Interviewer: The target is a DUF3168 domain-containing protein from an unclassified Massilia: MTILAAFLALVDPIMDGRAYRGVAPDGVQAPYAVFARVASVPGVTLDENGGADNESETRIQLDIYGAAGDVDARAAAVRSALKTWHISNVIQLELDSYESEVKLHRTMLDIATIHQ

The starting design is an 82-residue minibinder: DDDDDDDYKYLYFRSKRGERLGLYFSPDDVEIYLERDGEAREFRIDEEEKRRLRRFVLENRQNPEALRELLKSLLRYLIRRQ

Predicted starting complex, target first:
């Protein structure tokens, strides 16, 4: 199972089946989530990136859209699921915003995963 | 709806050393918190720096790399002030 397939398996139930890789369908009902891989960094020394040699770090950007309460609840559930997820991970960045073009609240989570 | 503001409520960054930097945005202000070594501290910046920070975050809200680099730089600046 790929890292993105494992991530989808984690998040899709939290989003009631409305988690999409890359782009959401036109007209999708809120709340929904979109996620994508950001650039992976191959194995590095432990002093700067925290990973052992020969492990990969994959960064996943997750965006959750919806009404403010829905977004907050889904983001909290994702944070809780990540704490017990078997794949080592750190949420490095969070952004809460209101996106006027779609008139939805957004929480973005930038998640570093370390895996082989 | 005529109030199509792209307001940002919160921007949070966690360094690999576990330092935590949070920016809380309200309509006219930005609050900056830094937590390290179990202690949290609020920092104040001048009004021009608040506007620059808000503008940068707005312009880069779809660019997590740019936001991460901003917050890494801000973190190091704030740590050096202490």

How does it sit?

Designer: Its first strand pairs with the target's, with backbone hydrogen bonds to target Q92, E94 and D96, while binder L11 and F13 rest against target L93. The binder's R61 loop reaches target E99 and R106, and its second helix lies over target R59 and Q61. Every structure and outcome here is computed, not measured.

Interviewer: What does K16T/V57D do?

Designer: Computed binding goes down, so the start remains the current lead. Binder K16 sat near the like-charged target R59, and binder V57 grazed target L95. The variant has no reliable placement; putting a charge beside that leucine may outweigh any relief from repulsion.

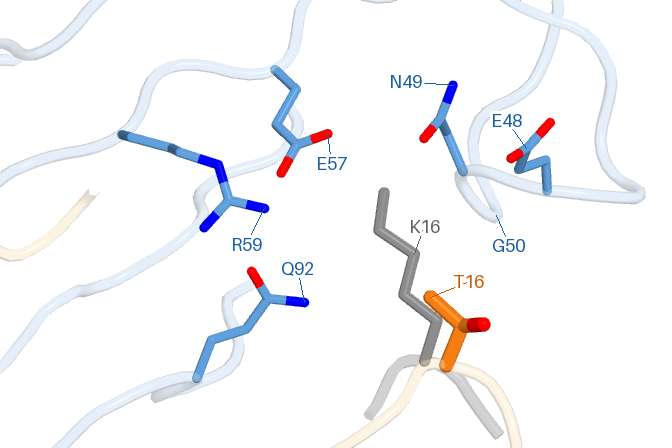
K16→T is overlaid on the earlier pose near target R59 and Q92, with the old side chain gray, the new one orange and target residues blue. Only one of the repeated predictions is pictured each time, with dashes for its possible hydrogen bonds; the text counts only contacts that most of the models share.

Interviewer: And R14→I/L71→F?

Designer: That design ranks lower and cannot be placed confidently. Binder R14 paired its backbone with target Q92, and L71, on the binder's second helix, brushed target L93. Phenylalanine might crowd that spot, but either mutation could be responsible.

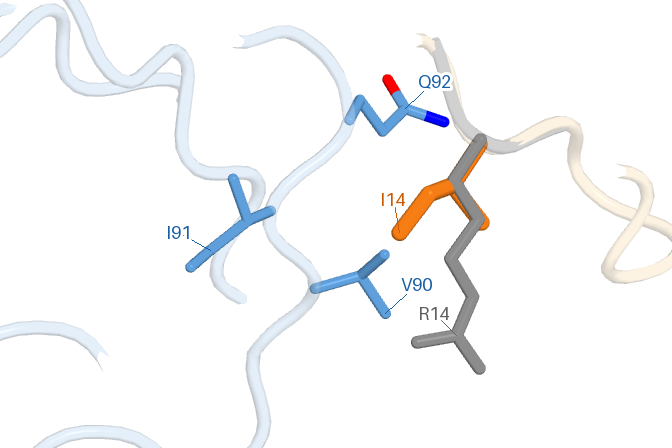
R14→I is overlaid on the earlier pose beside target V90, I91 and Q92.

Interviewer: How about D5→Y/L67→E?

Designer: Computed binding falls, and the pose becomes uncertain. Binder D5 skimmed target Y98 and S100, while binder L67 lay lightly against target L93, L95 and M108. That greasy patch probably suits a charged glutamate poorly.

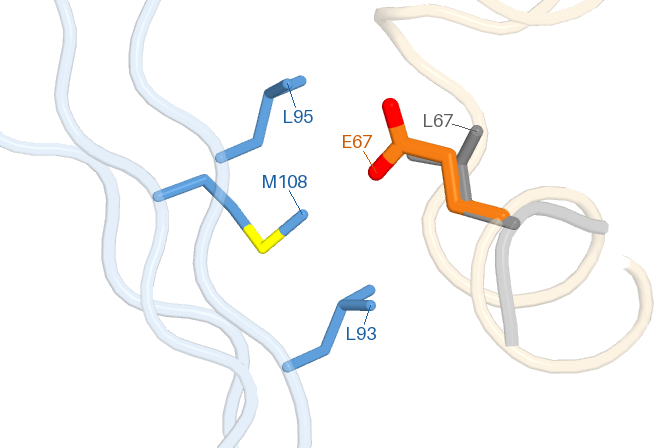
L67→E is shown on the earlier pose with target L93, L95 and M108.

Interviewer: What happens with Y10→W/R61→E?

Designer: It ranks lower, with no dependable pose. Binder Y10 paired with target D96, and binder R61 formed a salt bridge to target E99. Reversing that charge plausibly turns attraction into repulsion, though the larger ring may also matter.

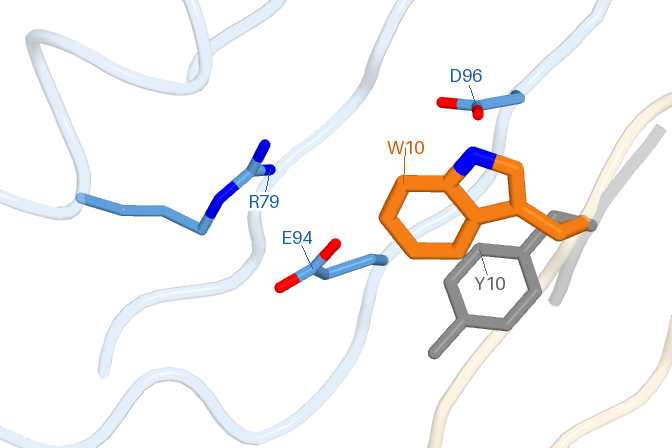
Y10→W is shown on the earlier pose with target R79, E94 and D96.

Interviewer: And K9→M/Q62→G?

Designer: Computed binding goes up, making this the current lead. Binder K9 had a backbone bond and packing with target D96, whereas methionine only brushes that stretch. At binder position 62, light contact shifts from target E99 and R106 to Q61 and R106. Binder D5 also settles against target Y98, but these contacts don't clearly explain the gain.

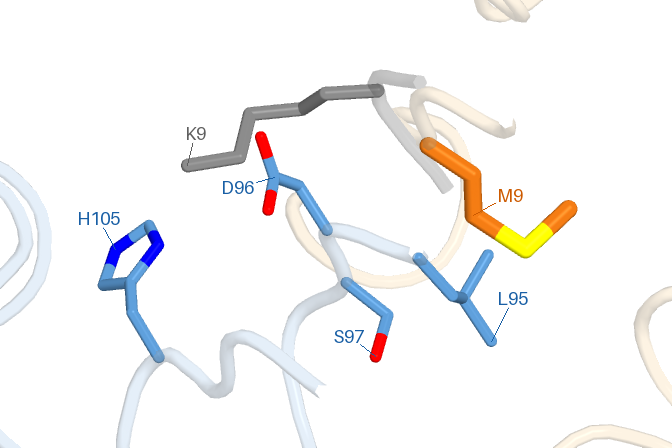
K9→M appears with target L95, D96, S97 and H105.

Interviewer: What about Y10→L/R68→A?

Designer: This ranks below the current lead, and its placement is unclear. Binder Y10 rested on target D96, while binder R68 lay against target R59 and formed a salt bridge to target D110. Alanine cannot keep that bridge, which may account for part of the loss.

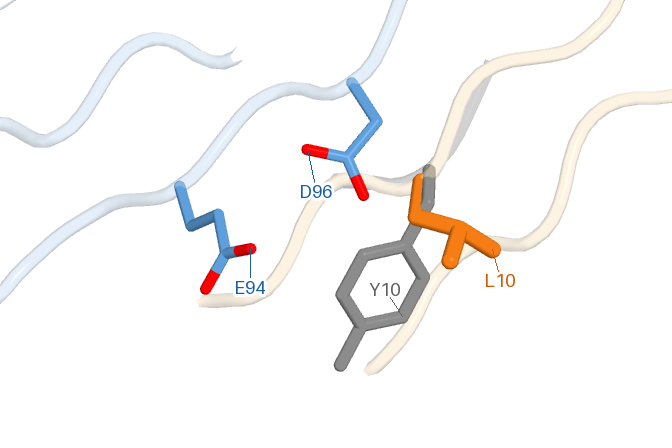
Y10→L is overlaid on the earlier pose beside target E94 and D96.

Interviewer: And D2→W/M9→S?

Designer: Computed binding drops sharply, leaving no trustworthy pose. Tryptophan cannot keep binder D2's salt bridge to target K103, and serine offers less nonpolar surface than methionine near target L95. Either could contribute.

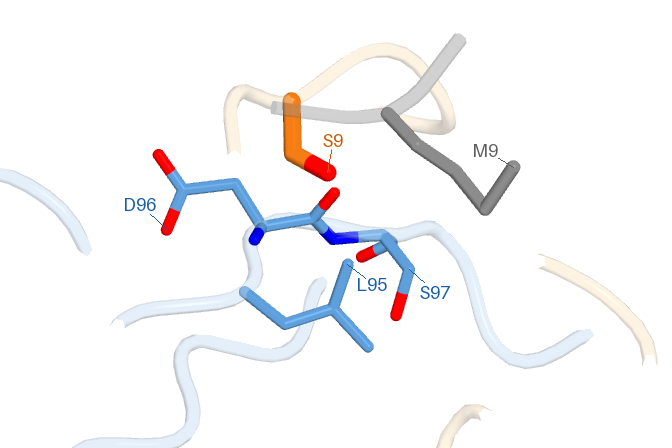
M9→S is shown on the earlier pose with target L95, D96 and S97.

Interviewer: What does D6→Q do alone?

Designer: The rank is about the same, and the mutation isn't kept. This binder loop position trades a hydrogen bond to target S100 for a glancing contact with target Y98. Binder D7 picks up bonds to S100, and binder Y8 meets target S97, perhaps compensating.

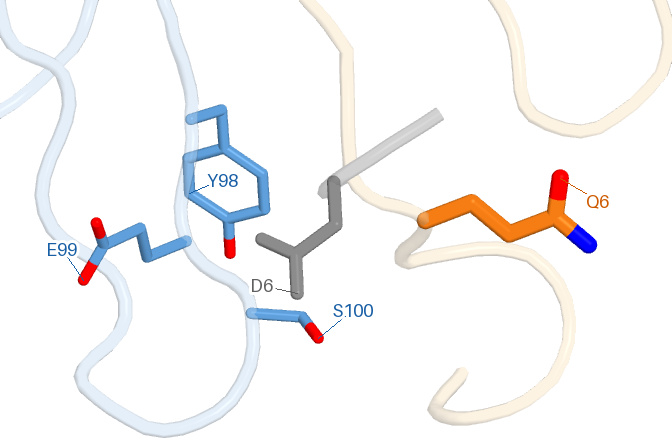
D6→Q appears with target Y98, E99 and S100.

Interviewer: And D2→E?

Designer: Computed binding is essentially unchanged, so the current lead stays. The salt bridge to target K103 disappears, while binder R68 gains packing against target D110. That K103 bridge therefore looks dispensable.

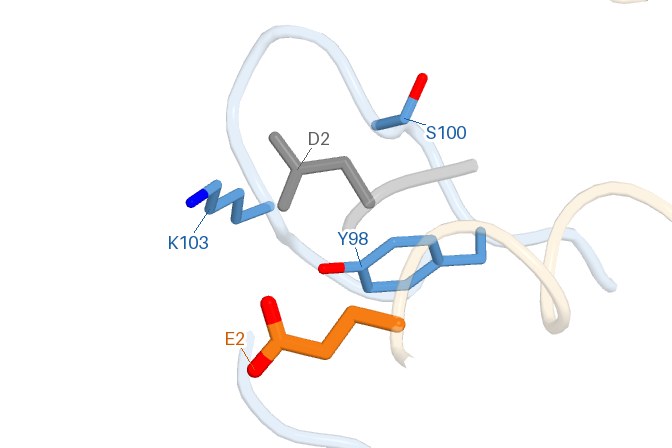
D2→E appears with target Y98, S100 and K103.

Interviewer: How does K16→D fare?

Designer: It ranks higher and becomes the current lead. By this stage the lysine, in the loop after the binder's first strand, had no steady partner; aspartate makes a hydrogen bond to target Q92. With only one mutation, that bond is a likely explanation. Threonine's earlier showing here is inconclusive, since it came with V57→D.

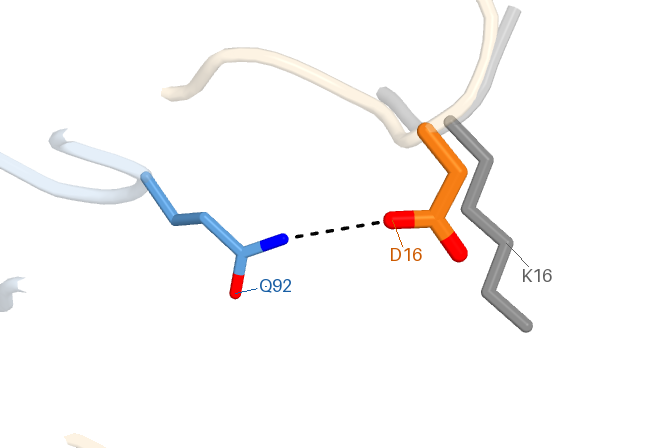
K16→D appears beside target Q92.

Interviewer: What about D2→Y/D6→Y?

Designer: Computed binding goes down. Binder position 2 still lacks a partner, and position 6 still skims target Y98 and S100. Elsewhere, binder M9 gains packing on target L95 while binder Y10 loses it on target D96. The contacts leave the cause unclear.

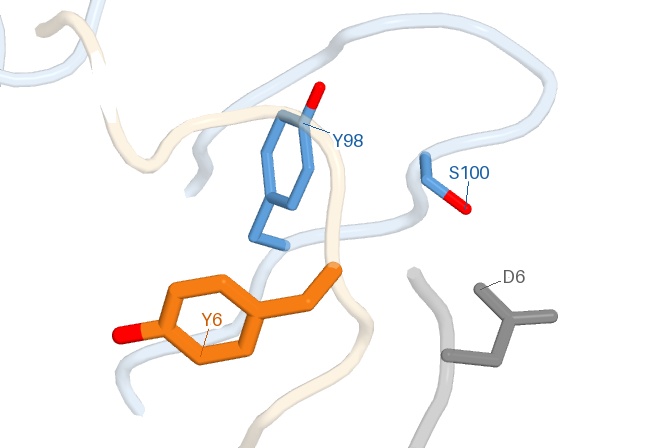
D6→Y is shown near target Y98 and S100, with the old binder laid onto the new pose.

Interviewer: And M9→W/E65→F?

Designer: That design ranks far lower, without a reliable pose. Binder M9 rested against target S97, and binder E65 grazed target V38 and A39. Bulky rings may not fit at one or both sites.

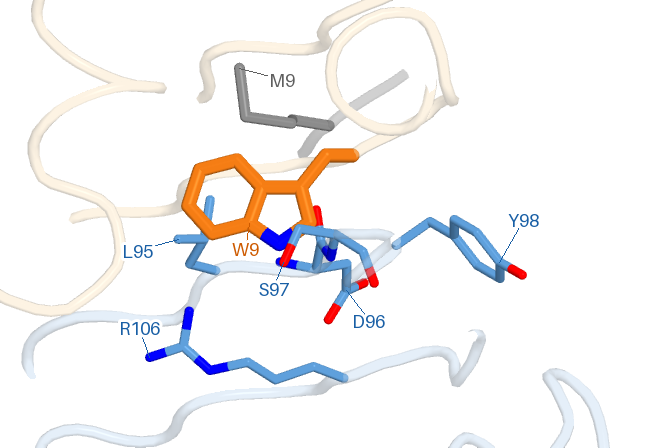
M9→W is overlaid on the earlier pose near target L95, S97 and R106.

Interviewer: What comes of Y12→I/R61→Y?

Designer: Computed binding falls steeply, and the placement is uncertain. Binder Y12 paired with and lay against target E94; binder R61 engaged target E99 and R106. Neutral tyrosine cannot keep the E99 salt bridge, a plausible cost, though isoleucine may contribute too.

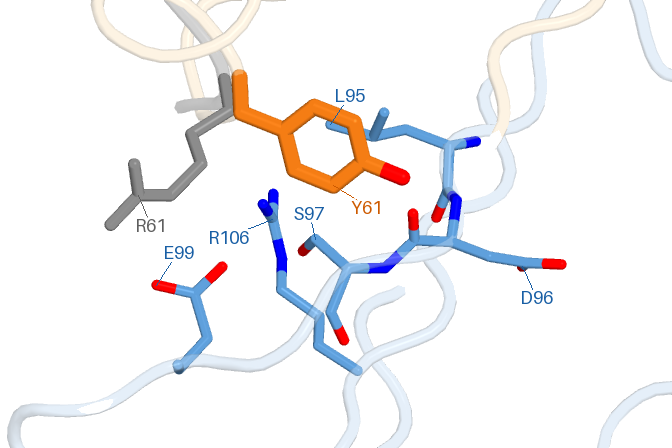
R61→Y is shown on the earlier pose near target E99 and R106.

Interviewer: And R68→Y?

Designer: It ranks far lower, with no convincing pose. The binder's arginine lay along target R59 despite their like charges, and bridged to target D110. This single mutation suggests that a long, positive side chain suits the site much better than a neutral ring.

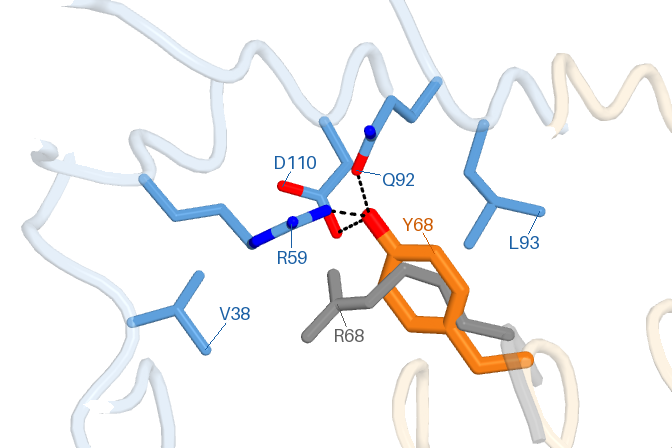
R68→Y appears with target R59, L93 and D110.

Interviewer: How about D5→E/F13→M?

Designer: Computed binding goes down a long way. Binder D5 leaned on target Y98, and binder F13 on target L93. Flexible methionine may cover that leucine less well than a ring, but with two mutations and no dependable pose, that is tentative.

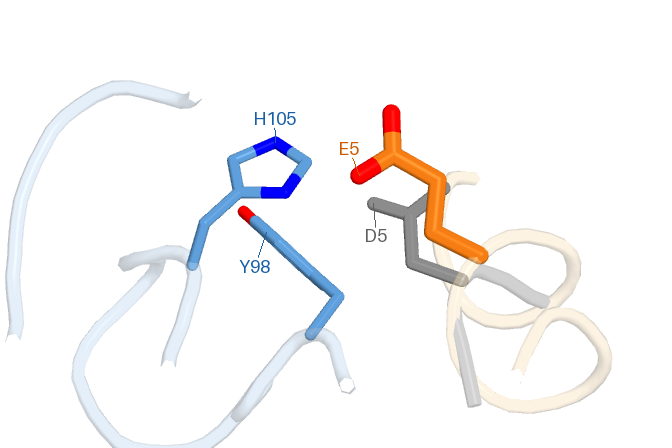
D5→E appears with target Y98 and H105.

Interviewer: And F13→Y/R14→L?

Designer: This ranks far higher and takes over as the current lead. Binder Y13 keeps the ring on target L93 and also reaches target Q92. Binder L14 retains the backbone pairing with Q92 and adds further hydrogen bonding and packing there. A closer fit around that glutamine may explain the gain, though neither mutation is isolated. Isoleucine at 14 was in a lower-ranking design, but it branches differently and came with L71→F.

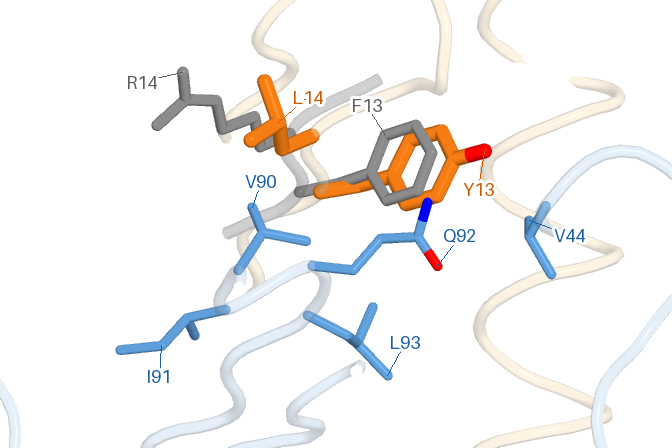
F13→Y/R14→L appears with target V90, I91, Q92 and L93.

Interviewer: What does Y12→R/P64→A do?

Designer: Computed binding rises sharply, and both mutations join the current lead. Binder R12 keeps tyrosine's backbone pairing with target E94 and adds salt bridges to target E94 and D96, which may outweigh the positive target R79 nearby. Binder A64 keeps proline's packing on target Q61, M108 and D110, and adds a backbone hydrogen bond to Q61; unlike proline, alanine has an amide hydrogen to donate. Binder Y8 also gains contacts, while binder M9 and E65 lose some, so the credit can't be divided.

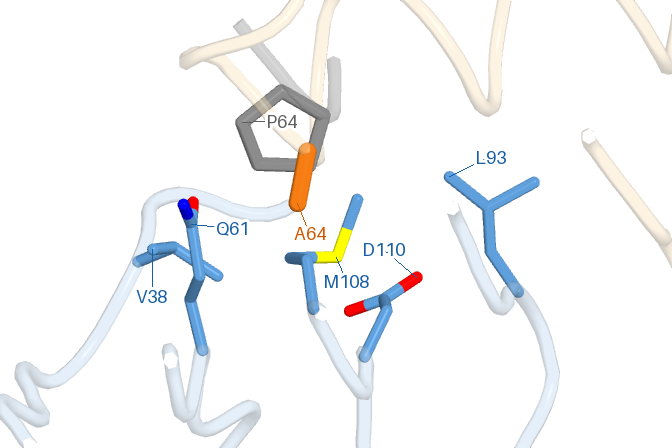
P64→A appears with target Q61, M108 and D110.

Interviewer: And D1→N/R61→K?

Designer: The rank holds about level, and neither is kept. Binder position 1 has no steady contact either way. Lysine at 61 preserves the salt bridge to target E99 and the backbone bond to target R106, suggesting that either positive residue serves.

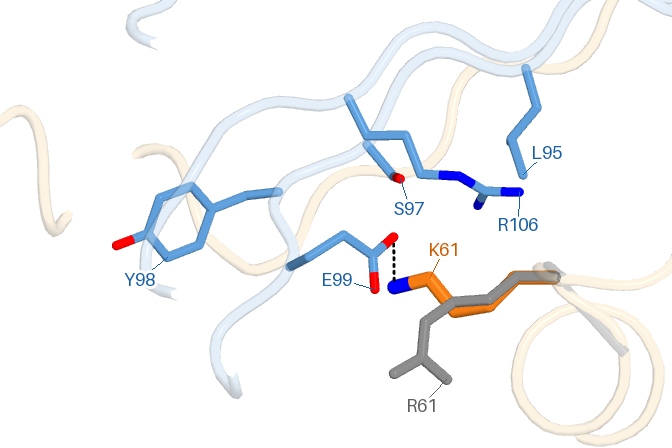
R61→K appears with target Y98, E99 and R106.

Interviewer: Which design comes out best overall?

Designer: The one carrying K9→M/Y12→R/F13→Y/R14→L/K16→D/Q62→G/P64→A. It ranks far higher than the start, and its predicted interface is confident.

Its sequence is: DDDDDDDYMYLRYLSDRGERLGLYFSPDDVEIYLERDGEAREFRIDEEEKRRLRRFVLENRGNAEALRELLKSLLRYLIRRQ

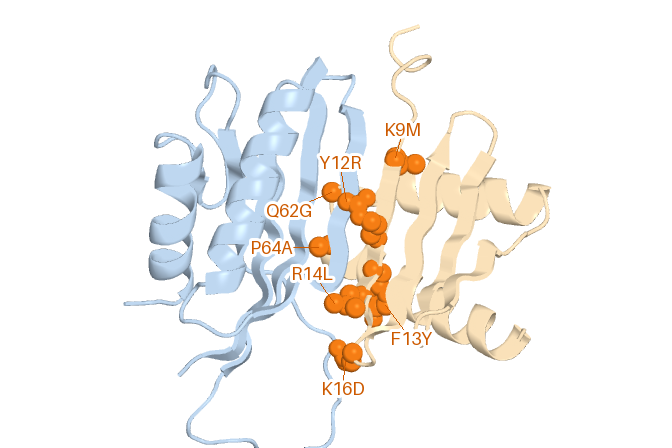
The whole final complex shows the target in pale blue and the binder in pale orange, with side chains that differ from the start as orange spheres.

Interviewer: So what does this target want from a binder?

Designer: The predictions favor a strand paired along target Q92, E94 and D96. On the binder, that goes with arginine at 12 facing the acidic pair, an aromatic ring at 13, leucine at 14 and aspartate at 16 reaching target Q92. Binder Y8 and Y10 cover the region around target D96, while leucines at 11, 67 and 71 gather on target L93. They also favor a positive residue at binder 61 for target E99, alanine at 64 by target Q61, and arginine at 68 for target D110.

They disfavor losing either of those positive charges, putting acids against the target's L93 and L95 patch, and adding bulky rings at binder 9, 65 or 71. Most of these preferences come from paired mutations; the clearest single-mutation evidence supports aspartate at 16 and keeping arginine at 68.